A nanobody against a UPF0033 domain protein

A tyrosine is the only aromatic residue in the site studied here, on a UPF0033 domain-containing protein from Alphaproteobacteria. It lies on a strand, in a surface that mixes hydrophobic and charged side chains. All structures and binding outcomes below are computational estimates, and none has been measured.

Target: MQKKIMNIINLSGEVCPMTFVKTRLAIEKINYGERIKVIFDSSEAEVNVPRSLKELNHKIIEINKLDQNNFYIIIEK

Starting nanobody: QVQLVESGGGLVQAGGTLKLSCAASGSTDGIFNMAWYRQAPGKQRELVASINSNVPNRYADSVKGRFTISKDNAENTLYLRMNSLKPEDTAVYYCKALYDYYDRVRLYWGQGTQVTVSS

Folding the sequences together gives this model.
């Protein structure tokens, strides 16, 4: 699954805490060393999701802002 | 790259129906998500409906049962059929596309189309 770093989980429309809950569920479904790309459309999630991922020691590779309210996070298990 | 053009907005009485269109042109093969958002005066832009491959369409709670999102893949055109319109549906409606280009996501917006629902 070289395509595993190409896995995209679109969480546009989700609100906290479901943004983080669904991100965790997506991480649980991948193998160690694999990456996912998770997309959000909430500025609240931009604060809350990275904070929660760091608190649980999840590895954030990259955060990319697409516009004022849209961003994505690349996460490695 | 990708251009999105909305149409079909207008003035309609409460209880009425409108059908919005969003024509996508350019290099559209990488589009993996399309959605309708709306922005009422003084409010933040909000998701109305989203269409994805392989998952059920998503709707804002305020429009469930009244609005239907669909896409004509042959024409690369996204639709929003809006039934039972209410004054609170008054907003500029925007088409959004998410595009997968190698390891990066790109986002495209249309110019918006005005929907005004009179009571």
């Amino acid at each position: 699954m070289q395509k595993k770093i190409m896995n995209i989980i679109n969480l546009s429309g989700e609100v906290c805490p479901m943004t983080f809950v669904k991100t965790r569920l997506a991480i649980e479904k991948i193998n160690y060393g694999e990456r996912i790309k998770v997309i959000f459309d909430s500025s609240e999630a931009e604060v809350n999701v990275p904070r929660s991922l760091k608190e649980l020691n999840h590895k954030i590779i990259e955060i990319n802002k697409l516009d004022q309210n849209n961003f994505y996070i690349i996460i490695e298990k | 790259q990708v251009q999105l053009v909305e149409s079909g907005g207008g003035l309609v009485q409460a209880g009425g129906t409108l059908k919005l269109s969003c024509a996508a042109s350019g290099s559209t093969d990488g589009i993996f998500n399309m959605a309708w958002y709306r922005q009422a005066p003084g409010k933040q832009r909000e998701l109305v409906a989203s269409i994805n491959s392989n998952v059920p369409n998503r709707y804002a709670d305020s429009v469930k049962g009244r609005f239907t999102i669909s896409k004509d893949n042959a024409e690369n055109t996204l639709y929003l059929r809006m039934n039972s319109l209410k004054p609170e549906d008054t907003a500029v409606y925007y088409c959004k596309a998410l595009y997968d280009y190698y390891d990066r996501v790109r986002l495209y917006w249309g110019q918006g189309t005005q929907v005004t629902v009179s009571s």

Numbering is sequential along each chain, not by an antibody scheme. Initially, binder Phe32, Leu98, Val105 and Leu107 together cover the target's Ile8, Ile39, Leu66 and that tyrosine, Tyr72, while binder Arg58 reaches the target's Ser12 to Glu14 loop. Every swap is on the binder, and each trial modifies the best design so far, the incumbent.

Trial 1 is Asp103Trp/Arg104Phe/Val105Tyr, and predicted binding deteriorates sharply. These CDR3 residues supply a backbone hydrogen bond to target Lys37, a salt bridge to Glu62, and packing against Lys37, Ile39 and Tyr72. The variant has no reliable pose, perhaps because consecutive aromatics crowd this surface.

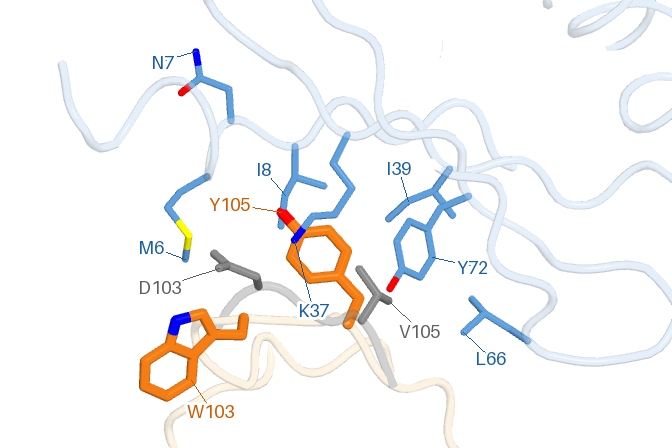
Val105Tyr and Asp103Trp near Lys37, Ile39 and Tyr72, with old side chains gray, new ones orange and target residues blue. Dashes in these pictures mark polar contacts in a single prediction; the text goes by what most predictions agree on, which may be fewer bonds.

In trial 2, Asn33Asp/Lys96Tyr/Arg104Ser, computed affinity falls far below the incumbent's. The original residues hydrogen-bond to target Asn10 and Asn70 and pair with Glu62, respectively. No dependable pose remains to show which change matters.

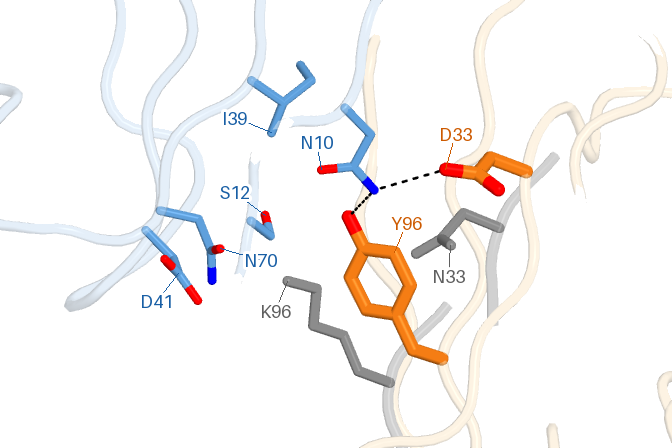
Lys96Tyr and Asn33Asp near target Asn10 and Asn70.

For trial 3, Asn57Asp, predicted binding strength grows. Neither side chain at this CDR2 position holds a steady target contact, so direct contacts do not explain the gain. This variant becomes the incumbent.

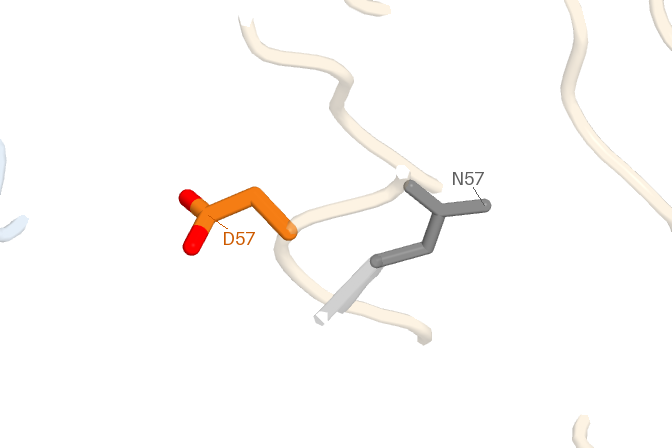
Asn57Asp, with no target residue close enough to draw.

In trial 4, Arg58Leu/Leu98Phe/Arg106Val binds far less favorably in the model. Arg58 hydrogen-bonds to the target's Ser12 backbone and forms a salt bridge with Glu14, and leucine can do neither. Phenylalanine also adds bulk where Leu98 meets target Ile39. The complex cannot be placed reliably.

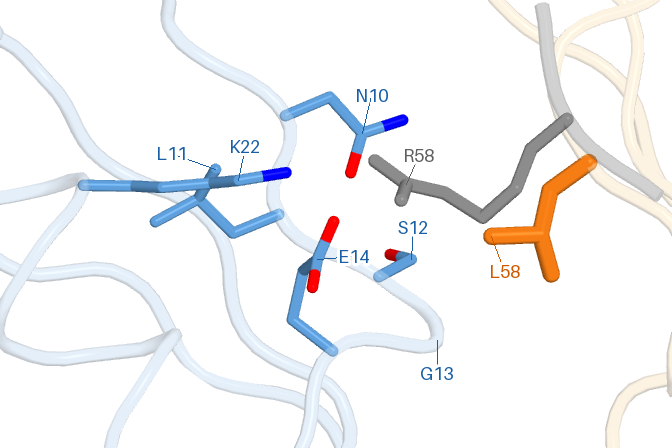
Arg58Leu near target Ser12, Glu14 and Lys22.

With trial 5's Asn54Gly/Arg58Ile/Arg106Ser, binding is expected to go down. Ile58 only grazes target Ser12, while positions 54 and 106 stay out of steady contact. Binder Asp100 gains a salt bridge to target Lys37, which apparently cannot offset losing the one to Glu14.

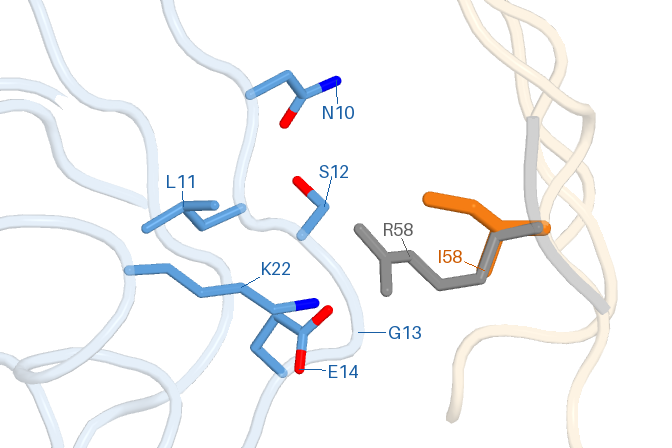
Arg58Ile near target Ser12, Gly13 and Glu14.

In trial 6, the binder bearing Asp57Asn/Arg58Asn/Arg106Thr is predicted to engage much less tightly. Asn58, polar but short and neutral, merely brushes target Ser12 and Gly13, and Thr106 skims Leu66. Losing the Glu14 pairing and undoing the swap at 57 may both contribute.

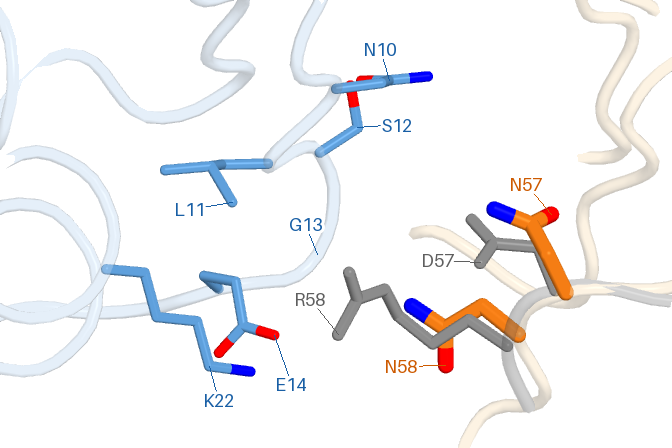
Arg58Asn and Asp57Asn by the target's Ser12 to Glu14 loop.

Trial 7 is Phe32Gly/Lys96Thr/Arg104Leu/Arg106Tyr, and modelled binding deteriorates badly, leaving no trustworthy pose. Glycine removes the CDR1 ring covering target Ile8 and Ile39, and threonine may not reach Asn70 as Lys96 does. Arg104 only grazes the target in this incumbent.

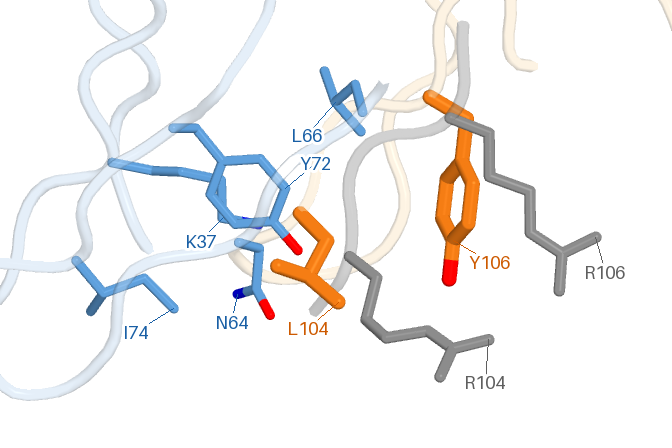
Arg104Leu and Arg106Tyr near target Lys37, Leu66 and Tyr72.

In trial 8, Phe32Leu/Leu98Met/Asp100Pro/Val105Ala, predicted affinity drops steeply and the pose is uncertain. Every replaced residue rests on target Ile8 or Ile39, so the cover over that hydrophobic patch changes all at once, and no single swap can be blamed.

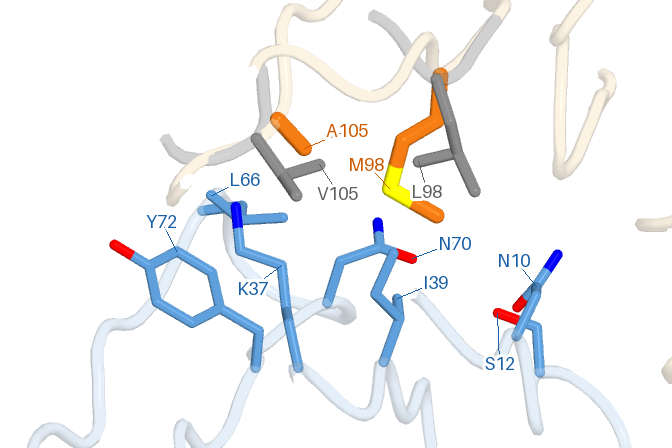
Val105Ala and Leu98Met near target Ile39 and Tyr72.

For trial 9, Lys96Ser/Arg104Gln/Leu107Pro, computed binding strength shrinks greatly, without a credible pose. Serine is probably too short for Lys96's hydrogen bond to target Asn70. Proline replaces the leucine lying against target Leu66 and Asn70, and could also distort CDR3.

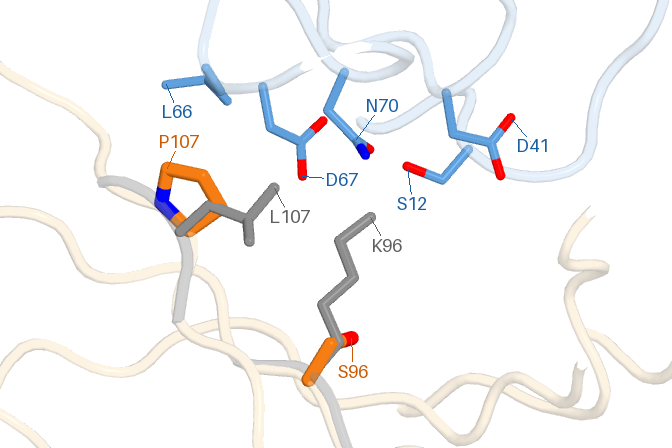
Leu107Pro and Lys96Ser near target Leu66 and Asn70.

In trial 10, Leu98Ile/Asp100Gly/Arg104Asn binds far less favorably in the model, and its placement is unresolved. Isoleucine moves the branch point of the side chain facing target Ile39, while glycine removes the one against Ile8. Either could loosen the packing.

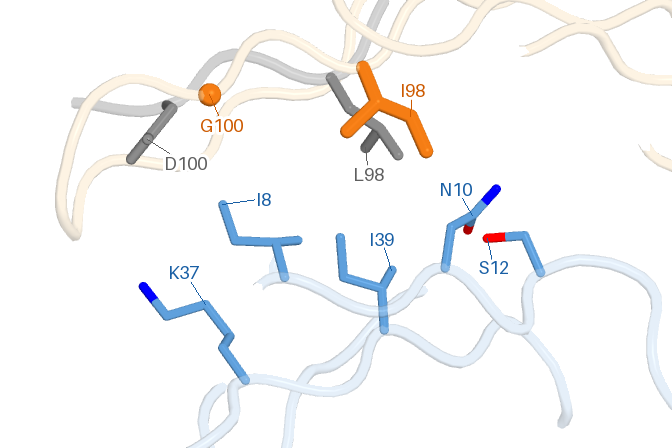
Leu98Ile and Asp100Gly near target Ile8 and Ile39.

With trial 11's Phe32Ile/Asn33Phe/Asp103Ser/Arg106His, binding is expected to decline. Ile32 keeps target Ile8 but loses Ile39, as does binder Val105, and Phe33 packs against target Asn10 instead of hydrogen-bonding. Ser103 retains the backbone bond to target Lys37, and binder Asp100 gains a salt bridge there. Uncovering Ile39 is a plausible cost.

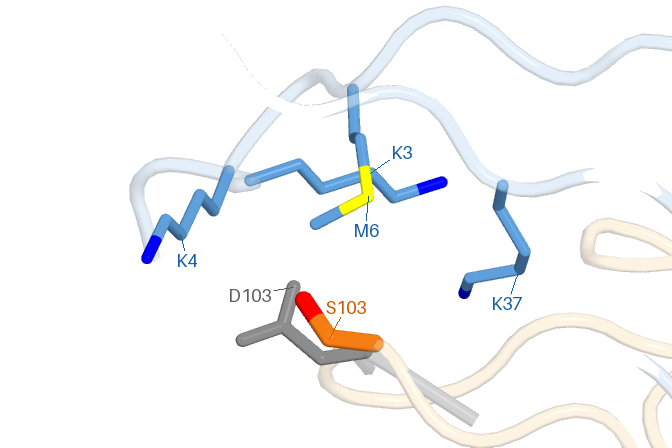
Asp103Ser near target Lys37 and Met6.

In trial 12, the binder bearing Arg58Lys/Asp100Leu/Tyr102Asp is predicted to engage more tightly. Lys58 keeps the salt bridge to target Glu14 without arginine's proximity to the like-charged Lys22, and Leu100 offers target Ile8 a hydrophobic partner. Asp102 makes no steady contact. Binder Asp103 gains a salt bridge to target Lys37, although hydrogen bonds to target Ser12 and Asn10 lapse. The swaps share the credit and enter the incumbent together.

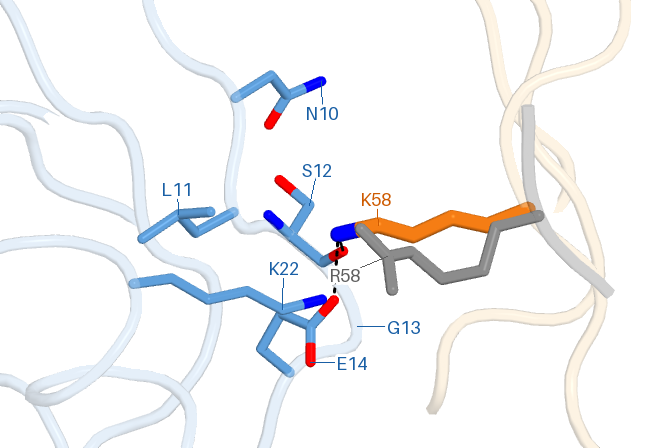
Arg58Lys near target Glu14 and Lys22.

Trial 13 is Asn33Ser/Lys58Trp/Arg104Tyr/Leu107Val, and predicted binding deteriorates sharply, with no reliable pose. The aromatics cannot form salt bridges to target Glu14 or to Glu62, which Arg104 reaches again in this incumbent. Valine also offers less reach toward target Leu66.

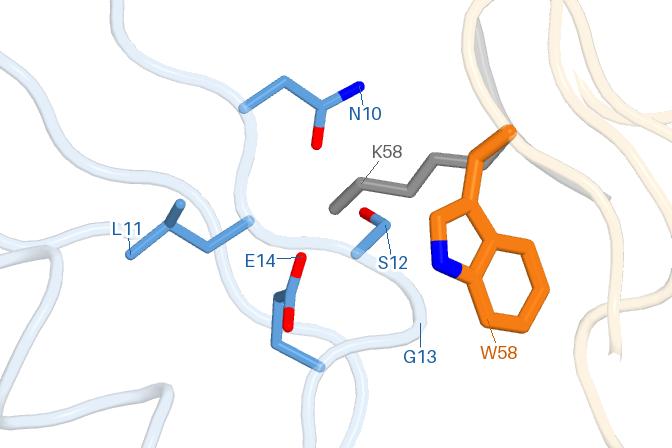
Lys58Trp near target Ser12, Gly13 and Glu14.

In trial 14, Phe32Leu, computed affinity falls far below the incumbent's, and no dependable pose survives. This lone swap isolates the residue spanning target Ile8 and Ile39. Leucine is hydrophobic too, so the ring's size and flat shape probably matter, consistent with isoleucine's incomplete coverage in trial 11.

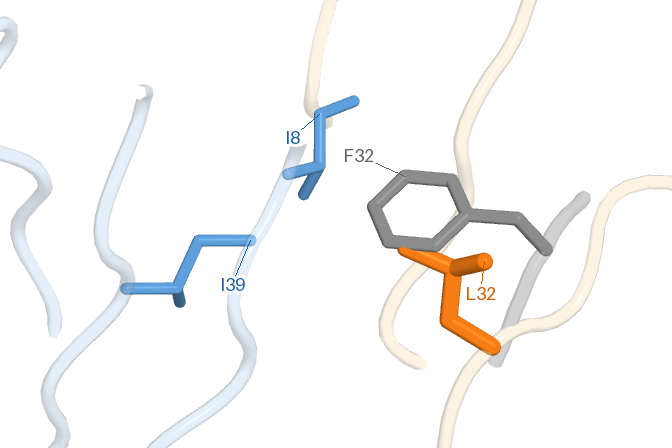
Phe32Leu beside target Ile8 and Ile39.

For trial 15, Val55Glu, predicted binding strength stays about the same. Neither residue at this CDR2 position touches the target steadily. Binder Asn33 regains its hydrogen bond to target Asn10 without evident benefit, and the incumbent stands.

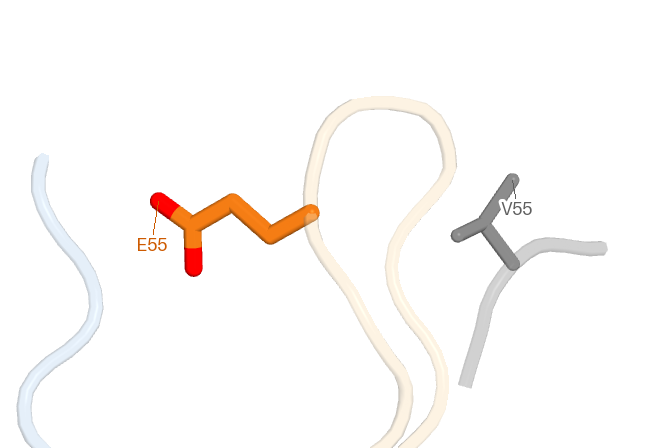
Val55Glu, with no target residue close enough to draw.

In trial 16, Phe32Leu/Asn33Tyr/Leu107Arg binds far less favorably in the model and cannot be placed reliably. Arginine brings charge to the position against target Leu66, and tyrosine adds bulk near Asn10. Phe32Leu alone is similarly damaging, however, so little can be learned about its companions.

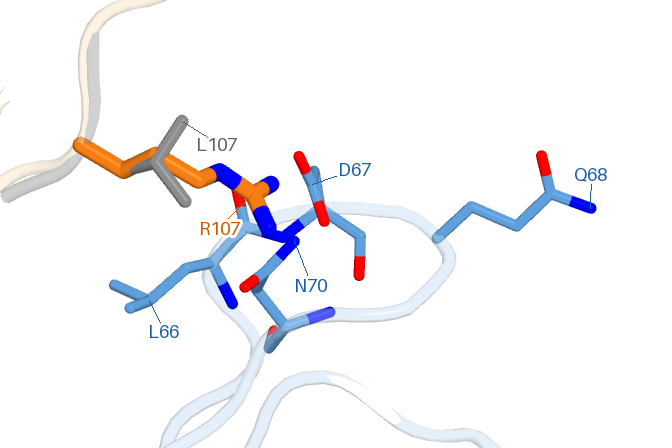
Leu107Arg near target Leu66, Asp67 and Asn70.

With trial 17's Thr28Ile/Asn54Gly/Val55Glu/Tyr99Arg, binding is expected to go up. None of these positions has a steady contact beforehand, and Ile28 and Arg99 still have none. Gly54 now brushes the target's Met1 to Lys4, and Glu55 grazes Lys4. Binder Phe32 adds packing on target Ile5, while binder Asn52 packs against and hydrogen-bonds to Asn10. A flexible, more acidic CDR2 may accommodate the lysine-rich terminus, though Val55Glu alone is neutral and Asn54Gly also appears in the weaker trial 5. All these swaps are kept.

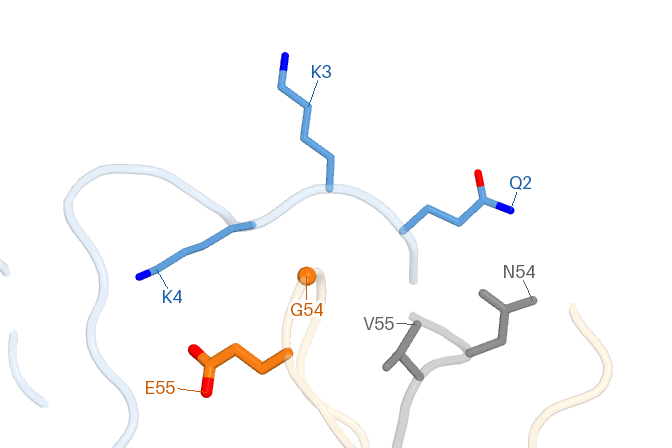
Asn54Gly and Val55Glu near target Gln2, Lys3 and Lys4.

This last design is the best overall, with a confidently modelled interface and far better predicted binding than the start. It carries Thr28Ile/Asn54Gly/Val55Glu/Asn57Asp/Arg58Lys/Tyr99Arg/Asp100Leu/Tyr102Asp.

Final nanobody: QVQLVESGGGLVQAGGTLKLSCAASGSIDGIFNMAWYRQAPGKQRELVASINSGEPDKYADSVKGRFTISKDNAENTLYLRMNSLKPEDTAVYYCKALRLYDDRVRLYWGQGTQVTVSS

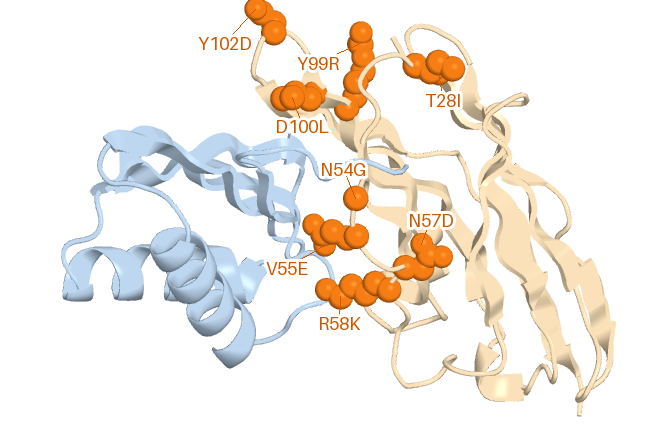
The final complex, with the target pale blue, the binder pale orange and side chains that differ from the start as orange spheres.

The predictions favor close hydrophobic cover of the target's strands. The clearest case is phenylalanine at binder position 32, over target Ile5, Ile8 and Ile39. With support only from combined swaps, they also favor Leu98 on Ile39, Leu100 on Ile8, Val105 on Ile39 and Tyr72, and Leu107 on Leu66.

Around that core, they favor a long positive side chain at binder position 58 for target Glu14 and the Ser12 backbone, Lys96 for target Asn70, and Asp103 for target Lys37. Aspartate at 57 helps for reasons the contacts leave open. Binder Asn52 and Ser53 hydrogen-bond to target Asn10 and the Lys3 backbone, and framework Tyr37 and Trp109 to target Asp41 and Asp67, although these positions are never varied.

The predictions argue against shrinking Phe32, removing the charge at 58, or remodelling several of CDR3's contact residues at once, particularly with bulky aromatics, glycine or proline.